Fitting a minibinder to a Clostridium DUF6881 protein

A surface that mixes oily and charged groups poses a difficult chemical problem. A binder has to cover the hydrophobic side chains without stripping water from neighbouring polar groups and leaving them unpaired. The site on this target, a DUF6881 domain-containing protein from Clostridium, was such a surface, with aromatic rings and leucines lying among acidic residues, many of them in loops.

Target sequence: MEYVKYIWIHNFEDEPILIYSELDKERNETRKVEFYKNGKTGCATDRMKHHTFLGLEPMPSIEQINEFEEFFAIPISNEEFEIVWKENAQKIIEKVHQE

Starting minibinder, 94 residues: MRRFSKEEVFEILERLRPRADPRIKSKIPQAYMSQDLMGILYLIAQIVYSELGPDDLERAYRAFLEILRDLGIDAEVSREEFEKIFEKVRRRME

Here is the predicted structure of the unmutated complex.
């Protein structure tokens, strides 16, 4: 698994500004967390969707993403991704199980 | 596969943005970064799915082709190719 964080600089109100993605060997998203300017979050797996869903194409390389002025992407560790996942997605998953 | 300049893909996506609900809008960055026809086709199909649902494939296909024409994209997408695209969209969005 590969883990990527990317920042998207824009002036839209309902589009994400910070995205965390877990990628398989083919660079398809398997988990993601999205943060929005208004404090809203979205998260998704192949079986769970909350305010977003997994992308349909493989993620472009970090180098390709960073060719755009509006984006800044870096690789991150599994540990950093898991902290973000637990803080933002875990409660939603647990809530679904309780109901 | 057809490639678009950054400027071309940006302009196409700005025309699609008003029709995309918030979940679909979150897919625009990846389509922009990919600069390829397939990303645009997926985005149009997501919009069509959101507007019309999955039940009337003929109506969905006609709407998909109409959006392509309105955008000025010279691409021949068969009904069979559309159905493959639309099924993947349905699985992600359903």
């Amino acid at each position: 698994m590969e883990y990527v964080k990317y920042i998207w600089i824009h002036n839209f109100e309902d589009e994400p500004i910070l995205i965390y993605s877990e990628l398989d060997k083919e660079r398809n998203e398997t988990r993601k967390v999205e943060f929005y300017k208004n404090g809203k979050t979205g998260c998704a797996t192949d079986r769970m969707k909350h305010h977003t869903f997994l992308g349909l194409e493989p993620m472009p390389s970090i180098e390709q993403i960073n060719e755009f002025e509006e984006f800044f992407a870096i690789p991150i560790s599994n540990e950093e991704f898991e902290i973000v996942w637990k803080e933002n997605a875990q409660k939603i998953i647990e809530k679904v199980h309780q109901e | 596969m057809r490639r678009f300049s950054k400027e071309e893909v940006f302009e196409i996506l700005e025309r699609l943005r008003p029709r995309a609900d918030p979940r679909i809008k979150s897919k625009i960055p990846q389509a922009y970064m990919s600069q390829d026809l397939m990303g645009i086709l997926y985005l149009i199909a997501q919009i069509v799915y959101s507007e019309l649902g999955p039940d009337d494939l003929e109506r969905a296909y006609r709407a998909f082709l109409e959006i392509l024409r309105d955008l000025g994209i010279d691409a021949e997408v068969s009904r069979e190719e559309f159905e493959k695209i639309f099924e993947k969209v349905r699985r992600r969005m359903e």

All structures and outcomes here were computed predictions, not laboratory measurements.

In the starting model, the binder's second helix ran across the site, from the target's Phe53 to its aromatic cluster of Tyr6, Trp8, Phe68 and Phe71. The third and fifth helices met the target loop bearing Phe53 and Leu56, while the first reached the target's Phe12 and Glu67. Each variant carried one mutation in the binder and was compared with the baseline, meaning the best design up to that point.

The first variant had alanine in place of Val89, in the fifth helix, and the modelled interface deteriorated greatly. Valine had rested against the target's Leu56. Alanine lacks its branching methyl groups and may have left that leucine poorly covered, although the variant could not be positioned reliably enough to show this.

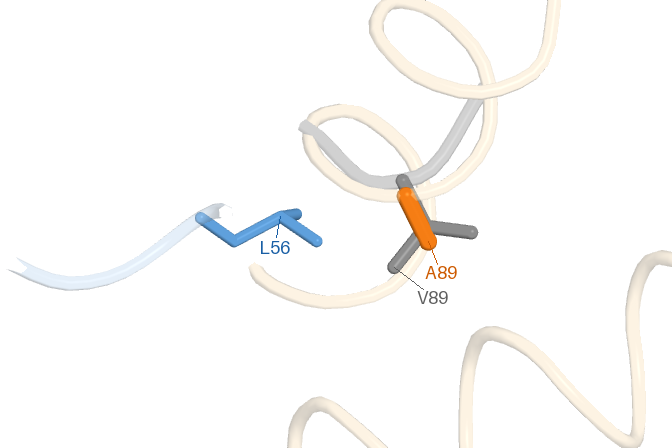
Alanine in place of Val89 beside the target's Leu56, with the variant laid onto the earlier design's pose, the old side chain gray, the new one orange and the target residue blue. Dashes in these pictures mark polar contacts in a single prediction; the text goes by what most predictions agree on, which may be fewer bonds.

With glutamate in place of Arg92, one turn further along, the modelled interface also deteriorated sharply. Arginine had lain along the target's Phe53, Leu54 and Leu56 and hydrogen-bonded to the backbone of Gly55. No dependable complex emerged for the variant. Glutamate is shorter, cannot donate that bond and brings negative charge toward an acidic target, any of which could have mattered.

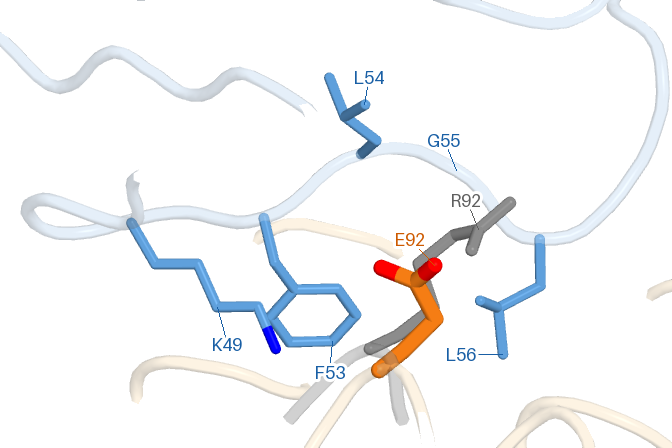
Glutamate in place of Arg92, with the target's Lys49 and its loop from Phe53 to Leu56.

Alanine in place of Ser26, in the second helix, caused a large deterioration in the modelled interface. Serine had touched the target's Pro16 and hydrogen-bonded to its Thr52, whereas the variant's placement was uncertain. Since alanine is serine without the hydroxyl, the result suggested that this small polar group was important.

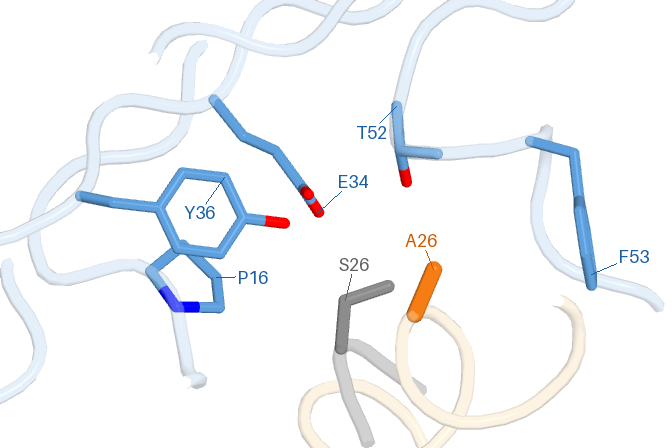
Alanine in place of Ser26, near the target's Pro16, Glu34, Tyr36 and Thr52.

Histidine in place of the neighbouring Lys27 improved the modelled interface greatly. Lysine had hydrogen-bonded to the target's Thr52 and the backbone of Phe53, but its positive charge sat close to the target's Lys32. Histidine kept the backbone bond and the packing against Phe53, gave up the Thr52 bond, and touched Leu54 instead of Gly55. Because histidine is mostly uncharged at neutral pH, relief of repulsion was a likely explanation. This variant became the baseline.

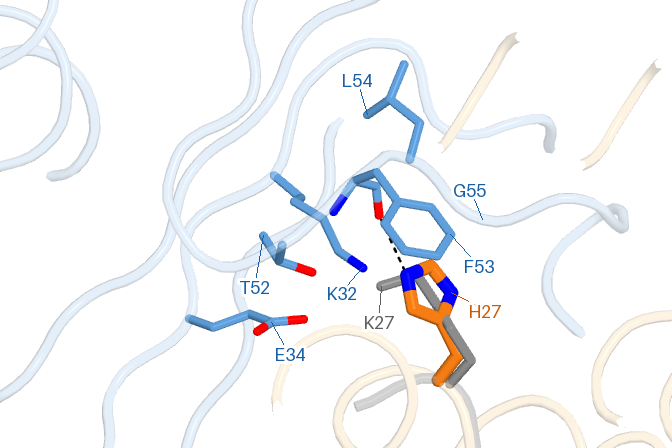
Histidine in place of Lys27, with the target's Lys32, Thr52, Phe53 and Leu54.

When threonine stood in place of Ser26, the modelled interface deteriorated. The hydrogen bond to the target's Thr52 and the contact with Pro16 survived, and the larger side chain also met the target's Glu34 and Tyr36. Its extra methyl group may have crowded these polar neighbours. Taken with the alanine result, this pointed to a need for both a hydroxyl and small size, and serine stayed.

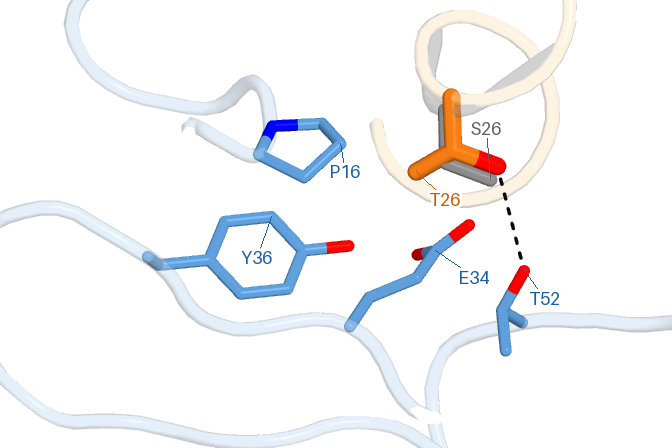
Threonine in place of Ser26, among the target's Pro16, Glu34, Tyr36 and Thr52.

Tyrosine in place of Ser34, at the end of the second helix, made the modelled interface deteriorate severely. Serine had only grazed the target's Glu57, Pro60 and Gln64. Light contact need not mean spare room, and the ring perhaps did not fit, but the prediction gave no trustworthy arrangement to inspect.

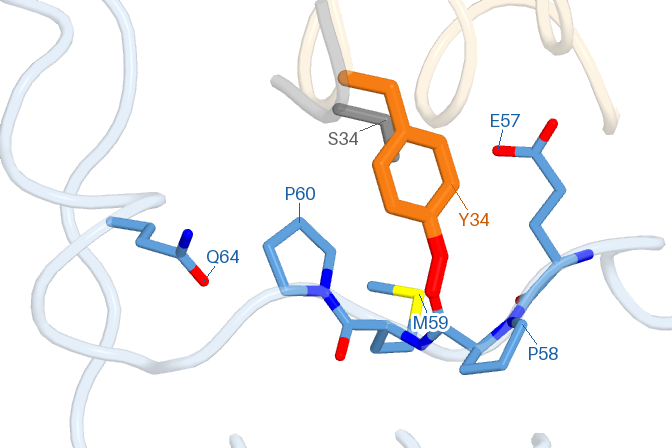
Tyrosine in place of Ser34, near the target's Glu57, Pro60 and Gln64.

The next variant carried serine in place of Asp36, in the loop after that helix, and its modelled interface deteriorated greatly. Aspartate had been close to the like charge of the target's Glu57, and serine replaced that apparent repulsion with a hydrogen bond. The binder's Met38 lost its contact with Glu57, but the contacts did not readily explain so large a setback.

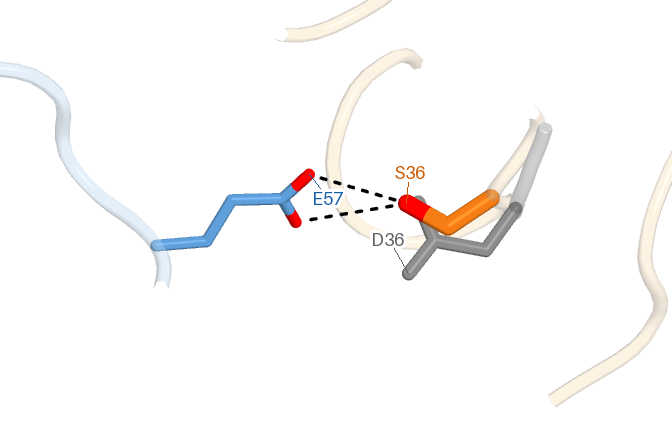
Serine in place of Asp36, beside the target's Glu57.

Arginine in place of Lys25, in the second helix, left the modelled interface essentially unchanged. Lysine had formed a salt bridge with the target's Asp14 and leaned on Glu15, while arginine formed salt bridges with both. An added ion pair often gains little because both partners must shed water, which may have been the case here. The baseline kept lysine.

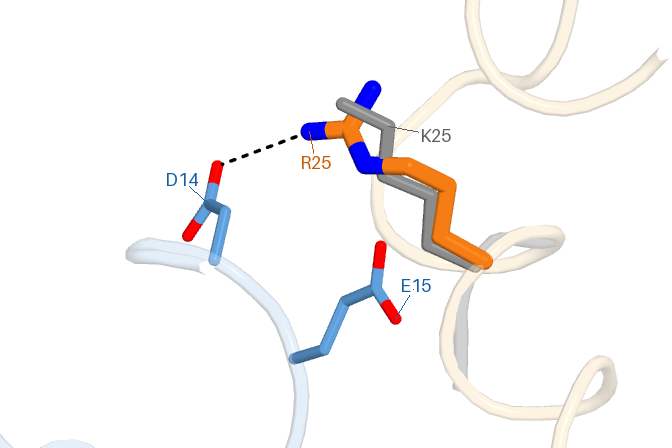
Arginine in place of Lys25, with the target's Asp14 and Glu15.

With asparagine in place of Met33, also in the second helix, the modelled interface deteriorated steeply. Methionine had nestled among the target's Tyr6, Pro60, Ile65, Phe68 and Phe71, with its backbone hydrogen-bonded to Gln64. The variant found no convincing position. A short, polar amide was presumably a poor substitute for a flexible hydrophobic chain in this pocket.

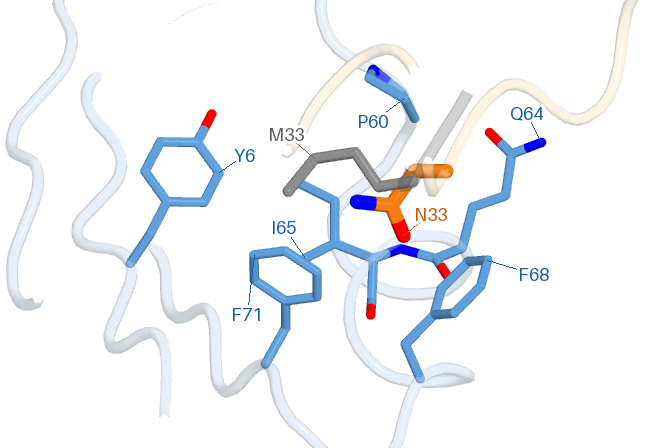
Asparagine in place of Met33, among the target's Tyr6, Pro60, Ile65, Phe68 and Phe71.

Arginine in place of Gln30, a turn earlier, made no appreciable difference to the modelled interface. Glutamine had hydrogen-bonded to the target's backbone at Glu57 and Pro58. Arginine retained the Glu57 bond, formed a salt bridge with the target's Glu29 and touched Met59. The gains seemed to balance the loss, and glutamine was retained.

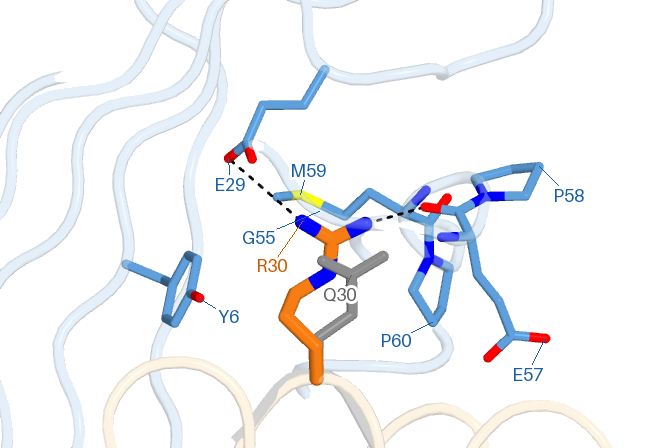
Arginine in place of Gln30, with the target's Glu29, Glu57, Pro58 and Met59.

Proline in place of Tyr32 brought a severe deterioration of the modelled interface. Tyrosine had packed against the target's Phe68, Glu70 and Phe71 and hydrogen-bonded to Glu70. Proline offers neither the aromatic ring nor the hydroxyl, and it may also have distorted the second helix. Without a reliable structure for the variant, these effects could not be separated.

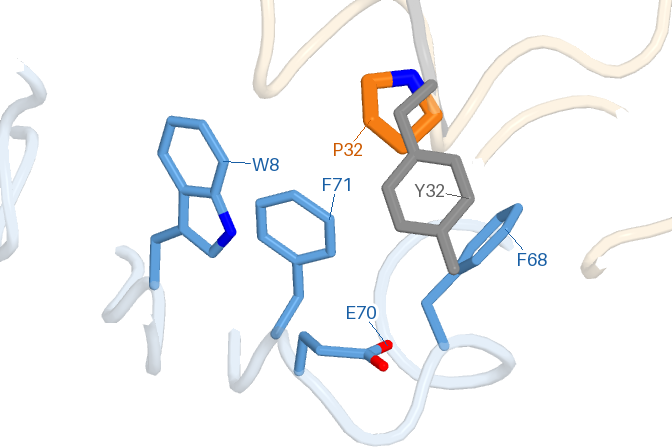
Proline in place of Tyr32, near the target's Trp8, Phe68, Glu70 and Phe71.

In the first helix, isoleucine in place of Lys6 made the modelled interface deteriorate greatly. Both residues touched the target's Phe68, but only lysine hydrogen-bonded to the backbone of Glu67. Distant contacts changed too: for example, the binder's Ser26 lost the target's Pro16, while the binder's Pro29 gained it. Lysine may therefore have helped set the angle at which the binder sat.

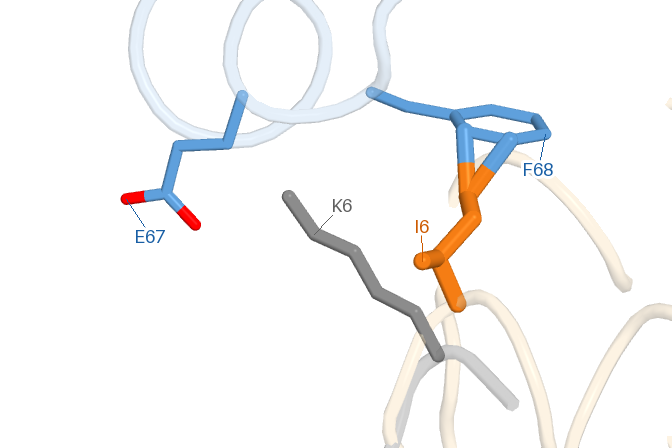
Isoleucine in place of Lys6, beside the target's Glu67 and Phe68.

Isoleucine was then put in place of Pro29, in the second helix, and the modelled interface deteriorated sharply. Proline had lain against the target's Trp8 and Phe71, and the variant could not be placed with confidence. Proline's compact ring stacks well on aromatic faces, a fit that a branched side chain probably could not reproduce despite being hydrophobic.

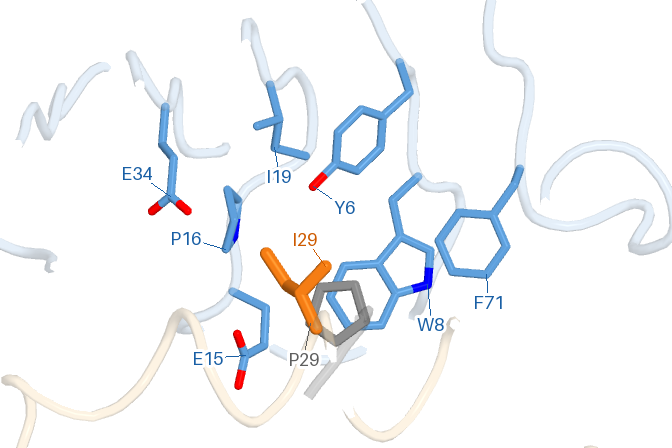
Isoleucine in place of Pro29, with the target's Tyr6, Trp8, Pro16 and Phe71.

Glutamate in place of Met93, in the fifth helix, led to a large deterioration in the modelled interface. Old and new side chains both touched the target's Phe53, so the difference probably lay in the nature of the contact. Methionine suits an aromatic neighbour, whereas a carboxylate gives up hydration there for little return.

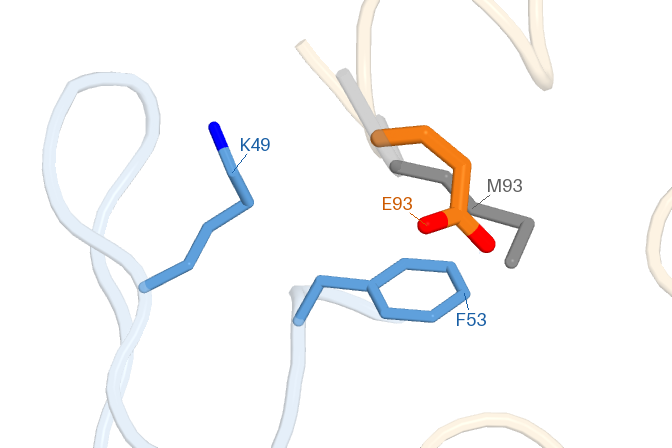
Glutamate in place of Met93, near the target's Lys49 and Phe53.

With methionine in place of Gln46, in the third helix, the modelled interface improved. Glutamine had contacted the target's Phe53 and Leu56, and methionine contacted only Phe53. The benefit plausibly came from exchanging a polar amide for a nonpolar chain on a hydrophobic patch. Met46 joined His27 in the baseline.

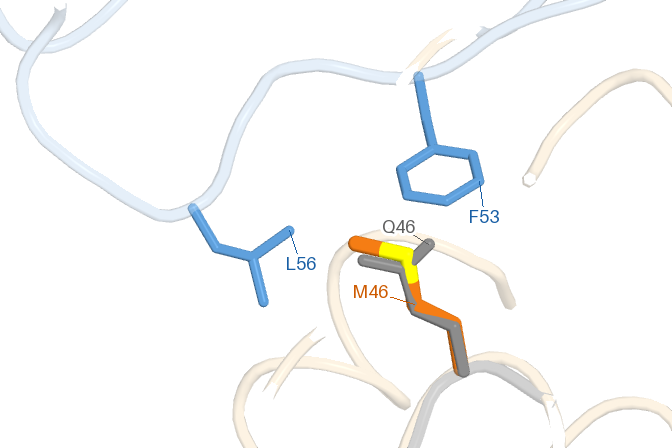
Methionine in place of Gln46, with the target's Phe53 and Leu56.

Arginine in place of Pro29 caused the modelled interface to deteriorate severely. Where proline had fitted against the target's Trp8 and Phe71, no credible arrangement was now predicted. As hydrophobic isoleucine and charged arginine had both fared badly, the requirement appeared to be proline's compact shape or its effect on the backbone.

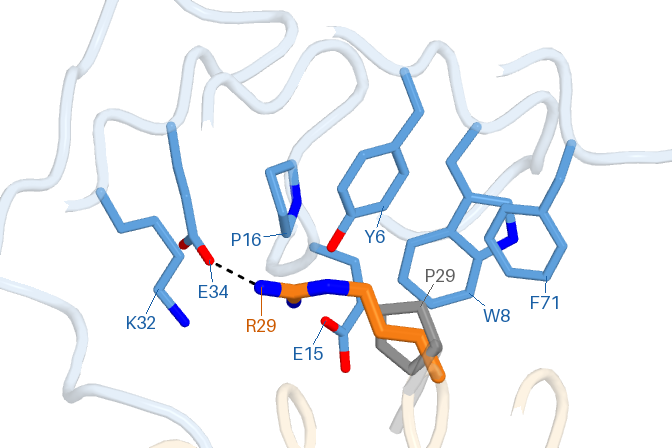
Arginine in place of Pro29, among the target's Trp8, Glu15, Glu34 and Phe71.

Lysine in place of Glu14, in the first helix, produced a steep deterioration of the modelled interface. Glutamate had merely brushed the target's Phe12, and the variant's position was unresolved, so the contacts offered no explanation. The charge reversal might have disturbed the binder's own arginine-rich helix.

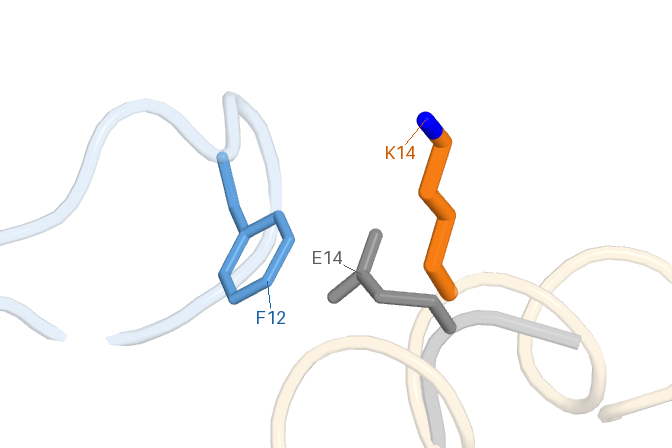
Lysine in place of Glu14, beside the target's Phe12.

Leucine in place of Arg23, early in the second helix, improved the modelled interface. Arginine had packed against the target's His51 and Phe53 without forming a salt bridge. Leucine covered both, along with Thr52, and probably supplied that packing without the cost of an unpaired charge. Elsewhere, the target's Leu56 gained contact with the binder's Met46 and lost it with Val89, while the binder's Ser26 and Met33 drew away from the target's Pro16 and Phe68, respectively. The mutation was kept.

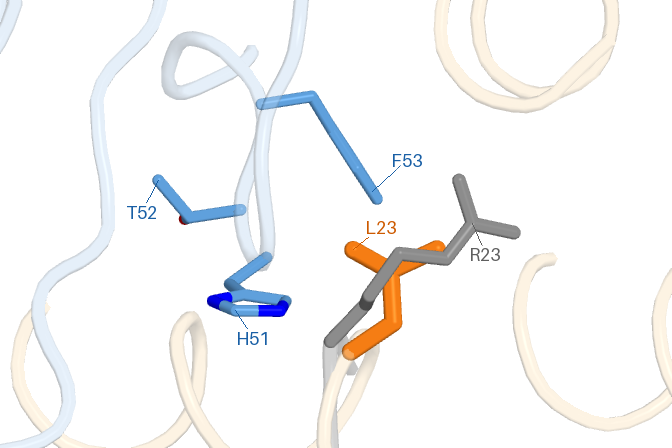
Leucine in place of Arg23, with the target's His51, Thr52 and Phe53.

The best design overall thus combined Leu23, His27 and Met46. Its modelled interface was greatly improved over that of the starting design and was predicted with confidence.

Final sequence: MRRFSKEEVFEILERLRPRADPLIKSHIPQAYMSQDLMGILYLIAMIVYSELGPDDLERAYRAFLEILRDLGIDAEVSREEFEKIFEKVRRRME

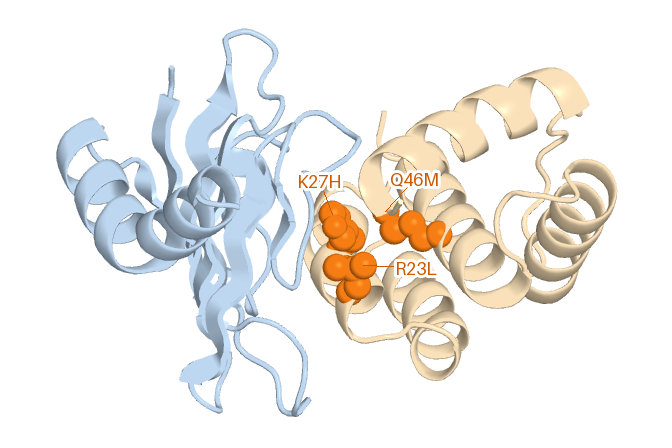
The whole final complex, with the target pale blue, the binder pale orange and the mutated side chains Leu23, His27 and Met46 as orange spheres.

The predictions favored a binder that surrounded the target's Phe53, which all three retained mutations touched, with largely uncharged side chains: leucine at binder position 23, methionine at 46 and 93, and at 27 a histidine that bonded to the backbone without opposing the target's Lys32. Along the same target loop they favored the binder's Arg92 over glutamate and Val89 over alanine, although that valine no longer packed against Leu56 in the final model. Against the target's aromatic cluster, they favored the binder's compact Pro29, aromatic Tyr32 and flexible, hydrophobic Met33.

Around this core, the predictions favored a small hydroxyl at binder position 26 and a backbone-bonding lysine at 6, while accepting lysine or arginine at 25 and glutamine or arginine at 30. They disfavored added bulk at 26, 29 and 34, proline at 32, a short polar residue at 33, and glutamate at 92 or 93. They also favored keeping the binder's Glu14 and Asp36, even though the contacts alone made one look dispensable and the other unhelpful.